# Nanobody swaps against a Clostridium DUF5050 domain-containing protein

Target, a DUF5050 domain-containing protein from Clostridium: MKVDGTQKQKLSNFSVNSFVPYSGQILAFNSSDNNNLYSIDLKDLSTKRLEVMNGEDMKIFNGTIYFINVTNNRHLSKMTVDLATPKVSFNDFSDYEVNE

Starting nanobody (VHH): DVQLQESGGGSVQAGGSLTLSCTASGLDFDNYLMGWYRQAPGKERELIATIIIGGFTLYKDSVQGRFIITRDNTGDNTKSTVTLQMNRLKPEDTAVYYCNTQTFNGEYETWGQGTRVTVSS

The two are predicted to dock like this:
Amino acid sequence: MKVDGTQKQKLSNFSVNSFVPYSGQILAFNSSDNNNLYSIDLKDLSTKRLEVMNGEDMKIFNGTIYFINVTNNRHLSKMTVDLATPKVSFNDFSDYEVNE
Amino acid sequence: DVQLQESGGGSVQAGGSLTLSCTASGLDFDNYLMGWYRQAPGKERELIATIIIGGFTLYKDSVQGRFIITRDNTGDNTKSTVTLQMNRLKPEDTAVYYCNTQTFNGEYETWGQGTRVTVSS
């Protein structure tokens, strides 16, 4: 059993529902791992799971990361990612659905 | 100055193929990524494919296996042409497609003017 076949460069089968460039990395919701939040370092291609969540449709606007929080009735949410810690925080916008 | 030149859009029936091309000049591409975004009518622009030096590619899952991003650098690393080969096109692929280049930290970013792709059923 390959417990950890991780080499930093093994990303060719990484499936994502959405992704954005952010602070020298790519942030992605990984469709191959339950739409959990991952980072991919753009220099060495190393990956890290940043947060257990279920997100879709990530976008960035004016430095703010937005997404659909599937776990919470698909509400529009915004996310703060501190890659140095690391730490992920997010809040749903109250009572609005993004199914427009 | 970074210059982006896009081509290849048009109309095609479902199941067809199109190839988009984007040439970036004026940068040392070793320090930037290039990608394709699209914007369907009434939707926000979304990143669908990206490629960097060394051949790393990433695709939105709705296009993975159908779209192929490739990169060809001219001679001295000061020009880069990125191609998006779009196969087995579906009506939901209808959008304006934009080429983008940016530094890894996002400090410098350039967009193409966009090329329209229409896929009819």
């Amino acid at each position: 059993m390959k417990v950890d076949g991780t080499q930093k460069q093994k990303l060719s089968n990484f499936s994502v529902n959405s992704f954005v460039p952010y602070s020298g990395q790519i942030l992605a919701f990984n469709s191959s791992d339950n739409n959990n939040l991952y980072s991919i370092d753009l220099k060495d291609l190393s990956t890290k799971r940043l947060e257990v969540m279920n997100g879709e449709d990530m976008k960035i606007f004016n430095g703010t990361i937005y997404f659909i929080n599937v776990t919470n009735n698909r509400h529009l949410s915004k996310m703060t990612v501190d890659l140095a810690t690391p730490k992920v925080s997010f809040n749903d916008f109250s009572d609005y659905e993004v199914n427009e | 100055d970074v210059q982006l030149q896009e081509s290849g859009g048009g109309s095609v029936q479902a199941g067809g193929s199109l190839t988009l091309s984007c040439t970036a000049s004026g940068l040392d591409f070793d320090n930037y990524l290039m990608g394709w975004y699209r914007q369907a009518p009434g939707k926000e622009r979304e990143l669908i494919a990206t490629i960097i030096i060394g051949g790393f590619t990433l695709y939105k899952d709705s296009v993975q296996g159908r779209f192929i991003i490739t990169r060809d650098n001219t001679g001295d690393n000061t020009k880069s042409t990125v191609t998006l080969q779009m196969n087995r096109l579906k009506p939901e692929d209808t959008a304006v497609y934009y080429c983008n280049t940016q530094t890894f930290n996002g400090e410098y970013e350039t967009w193409g003017q966009g090329t329209r792709v229409t896929v009819s059923s």

The target site combined hydrophobic strand residues (F19, P21, I26, I40, L45) with loop residues such as L11, V16 and L42. The starting binder met it through L33 in CDR1, T50, F56 and L58 in CDR2, and Q102 and F104 in CDR3, with added packing and hydrogen bonds from its framework. Numbering is sequential along each chain and follows no antibody scheme.

All structures and outcomes here were computed rather than measured, and real binding may differ.

## F56N/Y59N/Q102N

The F56N/Y59N/Q102N design showed a large loss in predicted affinity against the starting baseline. Binder F56 had rested against target L11, I26, I40 and L45, whereas the small, polar asparagine kept only L45. Binder N102 only grazed target P21, and position 59 remained marginal. Lost hydrophobic packing was a plausible cause, though no swap was isolated.

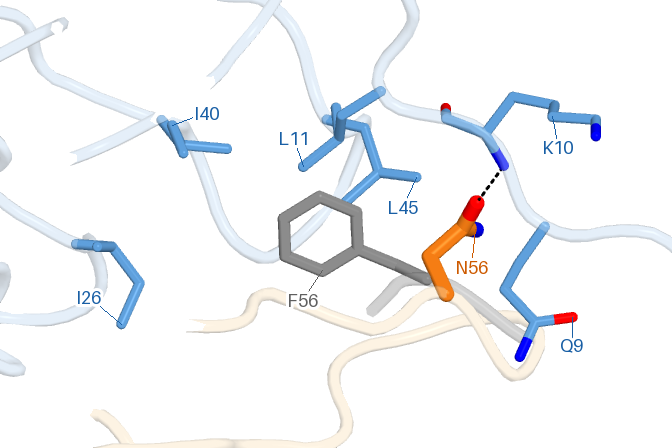
F56N with target L11, I26, I40 and L45, showing the old side chain in gray, the new in orange and the target residues in blue. Here and below, any dashes link polar atoms that lie close in one sampled model; only those that persist from model to model count as bonds in the text.

## T50Y

With T50Y, the target was expected to be held far more weakly. Binder T50 had sat against target F19, and the tyrosine design could not be placed reliably. The ring may have been too bulky for that space.

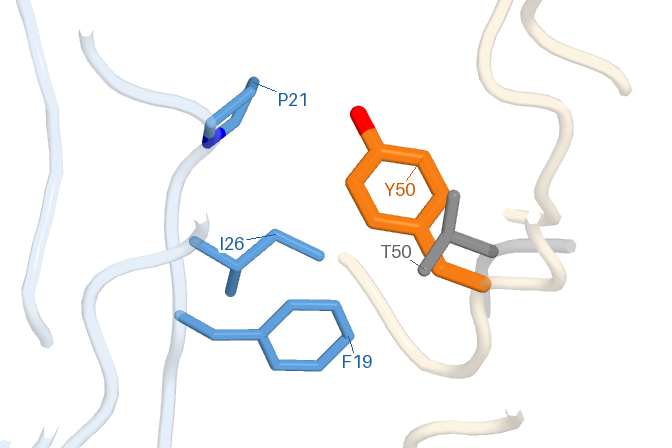
T50Y with target F19, P21 and I26.

## L58Y/Y59R/N105G

After L58Y/Y59R/N105G, modelled affinity worsened sharply. Binder L58 had contacted target V16, F19 and I26, while binder Y59 and N105 were peripheral. No dependable binding mode emerged. Tyrosine may have fitted the leucine's hydrophobic seat poorly, but the other swaps could have contributed.

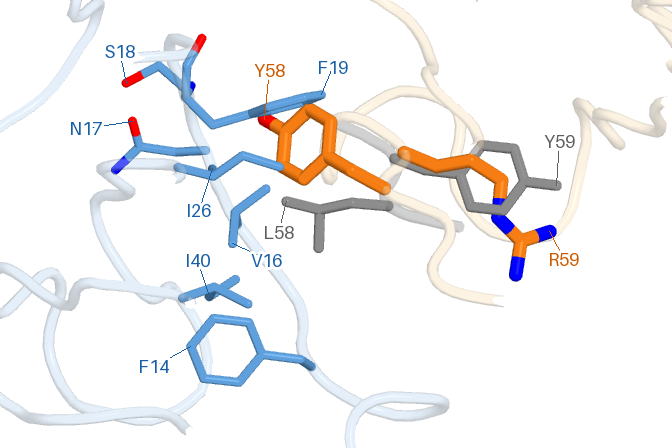
L58Y/Y59R, overlaid on the baseline pose, with target V16, F19 and I26.

## E107F

E107F was predicted to be strongly detrimental to binding. Neither side chain at this CDR3 position made lasting contact with the target, and binder I52 even gained packing against target L42 and L45. The contacts did not explain the loss.

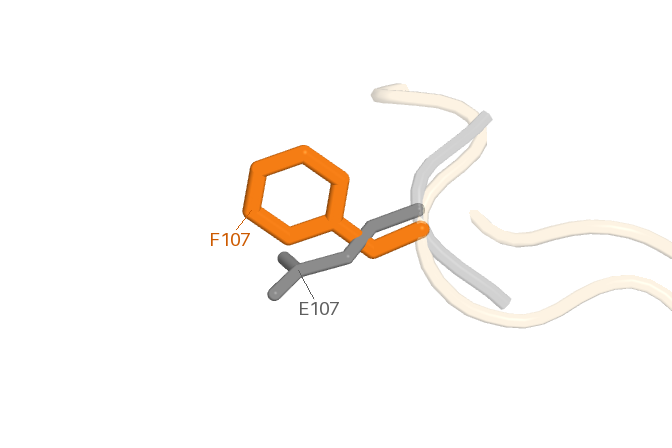
E107F, with no target residue near enough to draw.

## L33Y/F56R/L58W

Carrying L33Y/F56R/L58W, the binder formed a much weaker computed interaction than the baseline, with no trustworthy pose. All the original side chains had met hydrophobic target residues, binder L33 lying against target P21 and L42. Added bulk at 33 and 58, or charge at 56, could have disrupted that fit.

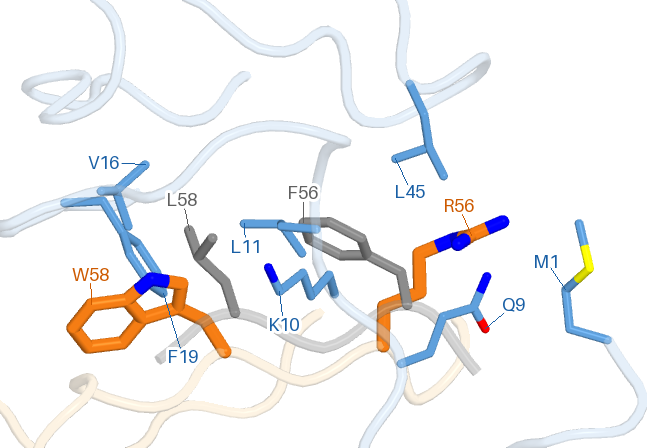
F56R/L58W with target L11, V16, F19 and L45.

## L58F/Y59I/F104M

L58F/Y59I/F104M was predicted to make a far looser binder, and its placement was uncertain. Binder F104 had leaned on target L42 and K43, and binder L58 on the patch around target F19. Every replacement was hydrophobic, which suggested that shape mattered too.

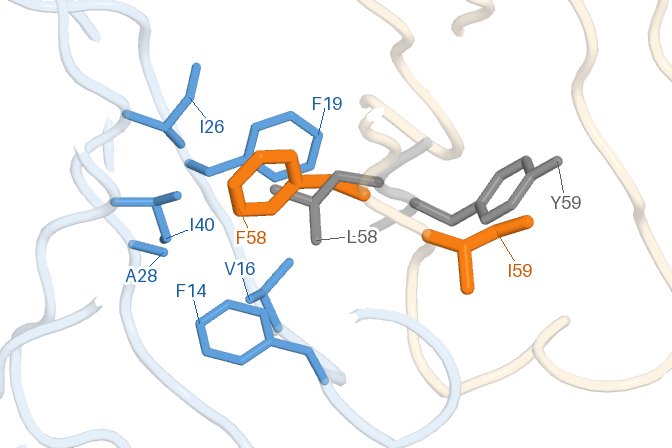
L58F/Y59I with target V16, F19 and I26.

## L33M/F56H/L58F

The L33M/F56H/L58F design brought a steep loss in predicted affinity and could not be positioned with confidence. Histidine made binder position 56 more polar, while the other swaps reshaped packed leucines. Any of these might have been responsible.

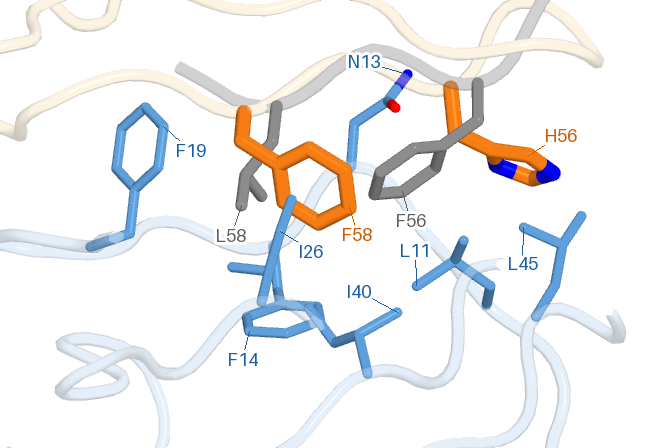
F56H/L58F with target L11, F19, I26, I40 and L45.

## L33T/T50I/I52L

With L33T/T50I/I52L, the expected hold on the target was much weaker, and no reliable complex emerged. Binder I52 had only brushed target L42 and L45. A shorter side chain beside target P21 or a larger one beside F19 may have mattered more, but the effects could not be separated.

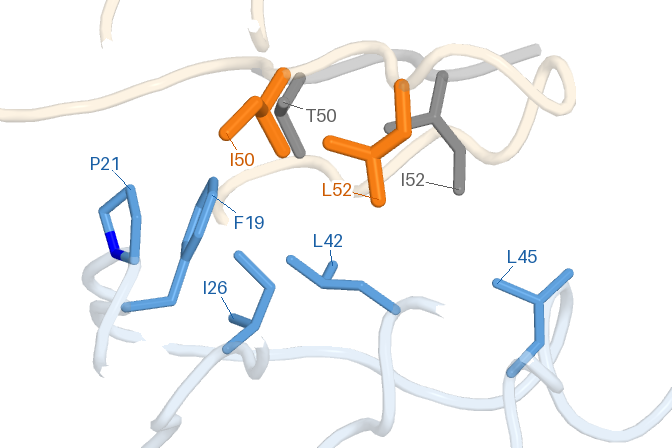
T50I/I52L with target F19, P21, L42 and L45.

## L33E

Following L33E, computed affinity worsened greatly, and the pose became uncertain. Glutamate put a charge where leucine had met nonpolar target P21 and L42, probably a costly place to shed water.

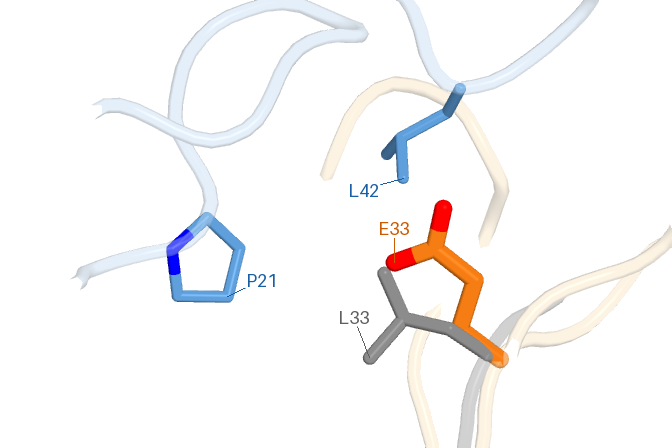
L33E, overlaid on the baseline pose, with target P21 and L42.

## Y32D

Y32D was predicted to be highly detrimental. Binder Y32 had no persistent target contact, yet the aspartate design lacked a credible pose. Contacts offered no explanation, although the ring may have supported the shape of CDR1.

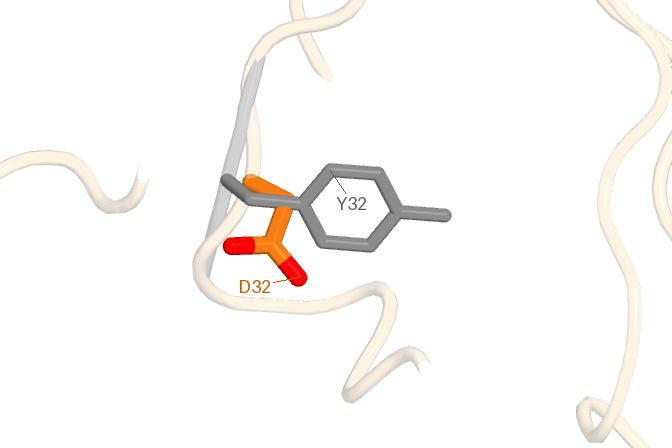
Y32D, overlaid on the baseline pose, with no target residue in range.

## L33P

Carrying L33P, the binder had a far weaker modelled interaction and no settled placement. Proline lacks leucine's reach and constrains the backbone, and either feature could have spoiled packing against target P21 and L42.

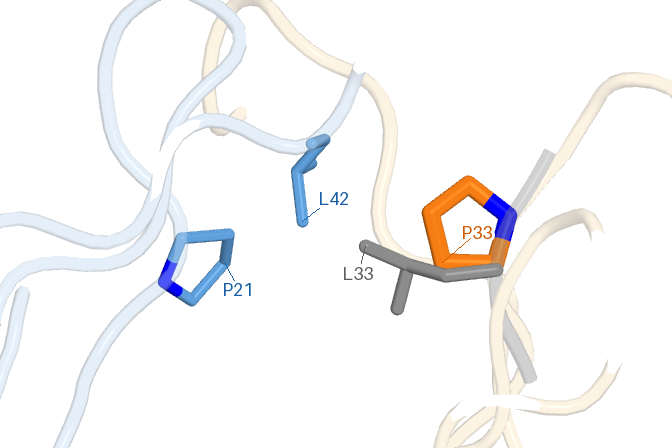
L33P with target P21 and L42.

## D28T

D28T was predicted to make a tighter binder than the starting design. Neither residue at this CDR1 position touched the target consistently, so contacts did not reveal why replacing the acidic side chain helped. D28T entered the baseline.

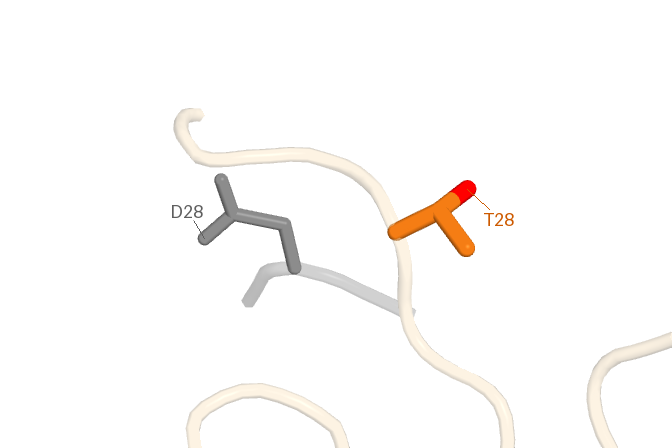
D28T, with no target residue close enough to show.

## F104R

The F104R design lost predicted affinity against the D28T baseline, so the swap was dropped. Binder F104 had paired its backbone with target G24 and packed against L42 and K43, whereas arginine only skimmed G24 and K43. Elsewhere, binder K60 lost its hydrogen bond to target N17. New polar contacts, including a salt bridge from binder E44 to target K59, apparently did not compensate.

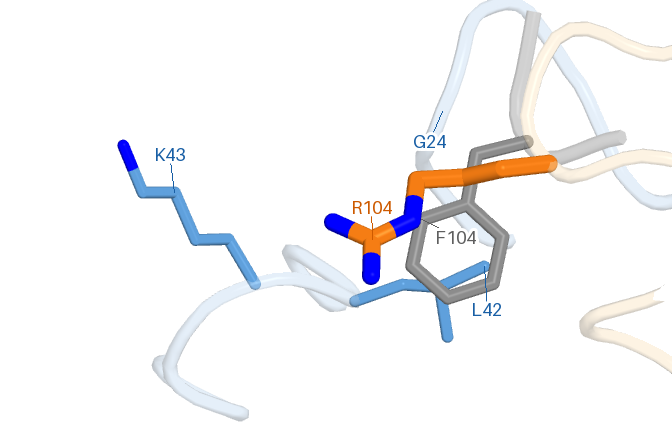
F104R with target G24, L42 and K43.

## F56W

With F56W, the target was expected to be held more tightly. In the D28T baseline, binder F56 reached only target I40 and L45, while tryptophan also engaged L11 and I26. Its larger ring system probably covered this hydrophobic patch more fully. F56W joined D28T in the baseline.

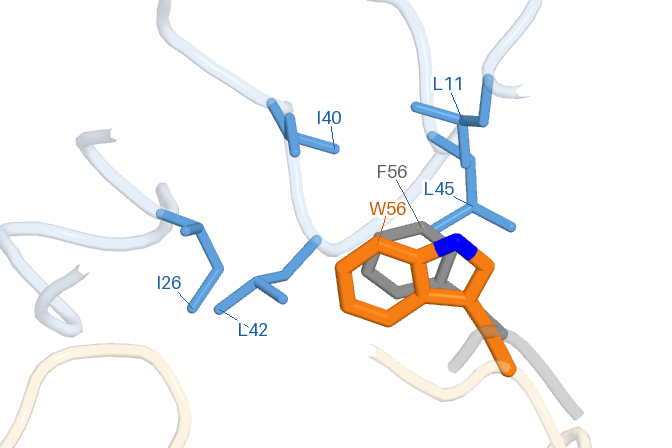
F56W with target L11, I26, I40, L42 and L45.

## I52T/F104I/N105E

After I52T/F104I/N105E, modelled affinity improved, and all three swaps were kept. Binder I104 preserved the backbone hydrogen bond to target G24 and the packing against L42 and K43, suggesting that a ring was unnecessary. Binder T52 and E105 made only glancing contacts, the latter near target K43, where opposite charges might have helped. Packing against target L42 shifted from binder L33 to W56. No single swap could be credited.

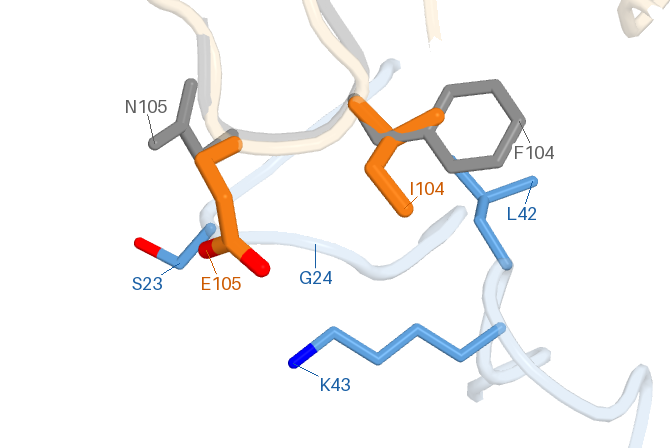
F104I/N105E with target S23, G24, L42 and K43.

## L33F

Applied to this baseline, L33F was predicted to be severely detrimental. Binder position 33 traded target P21 for L42, and binder W56 gained contact with target L11. The rigid ring may have suited this spot less well than branched leucine.

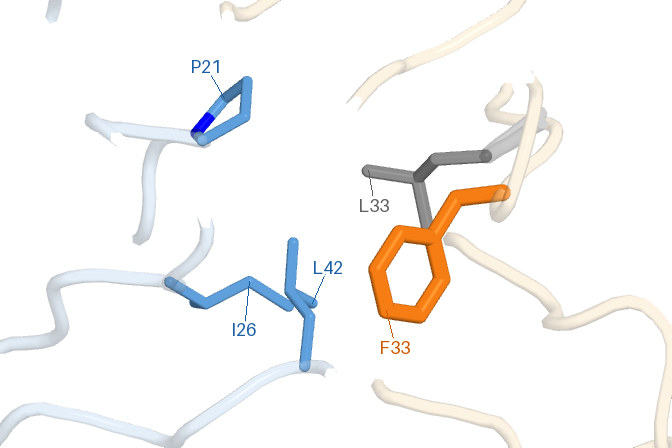
L33F with target P21, I26 and L42.

## L33Y

Carrying L33Y, the binder formed a much weaker predicted interaction than the baseline. Tyrosine kept target P21 and added L42, so losing P21 could not explain both aromatic results. A poor fit for rings was the more consistent inference.

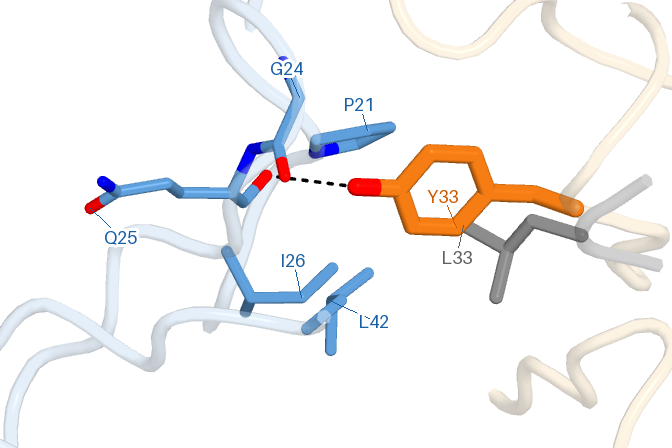
L33Y with target P21, G24, I26 and L42.

## D28T/I52T/F56W/F104I/N105E and the target's preferences

The best design carried D28T/I52T/F56W/F104I/N105E. It was predicted to bind far better than the start, with a confidently modelled interface.

Its sequence: DVQLQESGGGSVQAGGSLTLSCTASGLTFDNYLMGWYRQAPGKERELIATITIGGWTLYKDSVQGRFIITRDNTGDNTKSTVTLQMNRLKPEDTAVYYCNTQTIEGEYETWGQGTRVTVSS

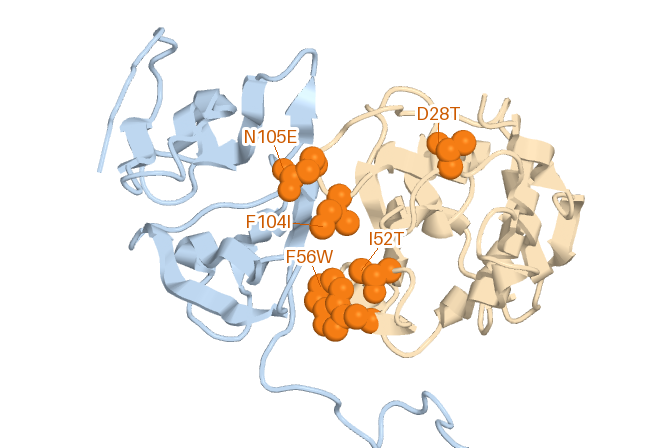
The whole complex, with the target in pale blue, the binder in pale orange and the D28T/I52T/F56W/F104I/N105E side chains as orange spheres.

The predictions favored a large aromatic at binder position 56, with tryptophan covering target I26, I40, L42 and L45. At binder 104, they favored a hydrophobic residue, isoleucine or phenylalanine, against target L42 and K43, its backbone bonded to G24. Binder L33 beside target P21 and the small T50 beside target F19 were never bettered. Neither was binder L58 against target V16 and F19, although it was only changed in combinations.

Binder residues that were never varied completed the modelled interface. K60 hydrogen-bonded to target N17, and D61 to target V16 and S31, while binder E44, L47, Q64 and Q102 met target K59, F19, L11 and P21, respectively.

The predictions disfavored aromatics, glutamate or proline at binder 33, tyrosine at 50, arginine at 104, and combinations that made 56 polar or 58 aromatic. Away from the contacts, they favored threonine at binder 28 and argued against Y32D and E107F.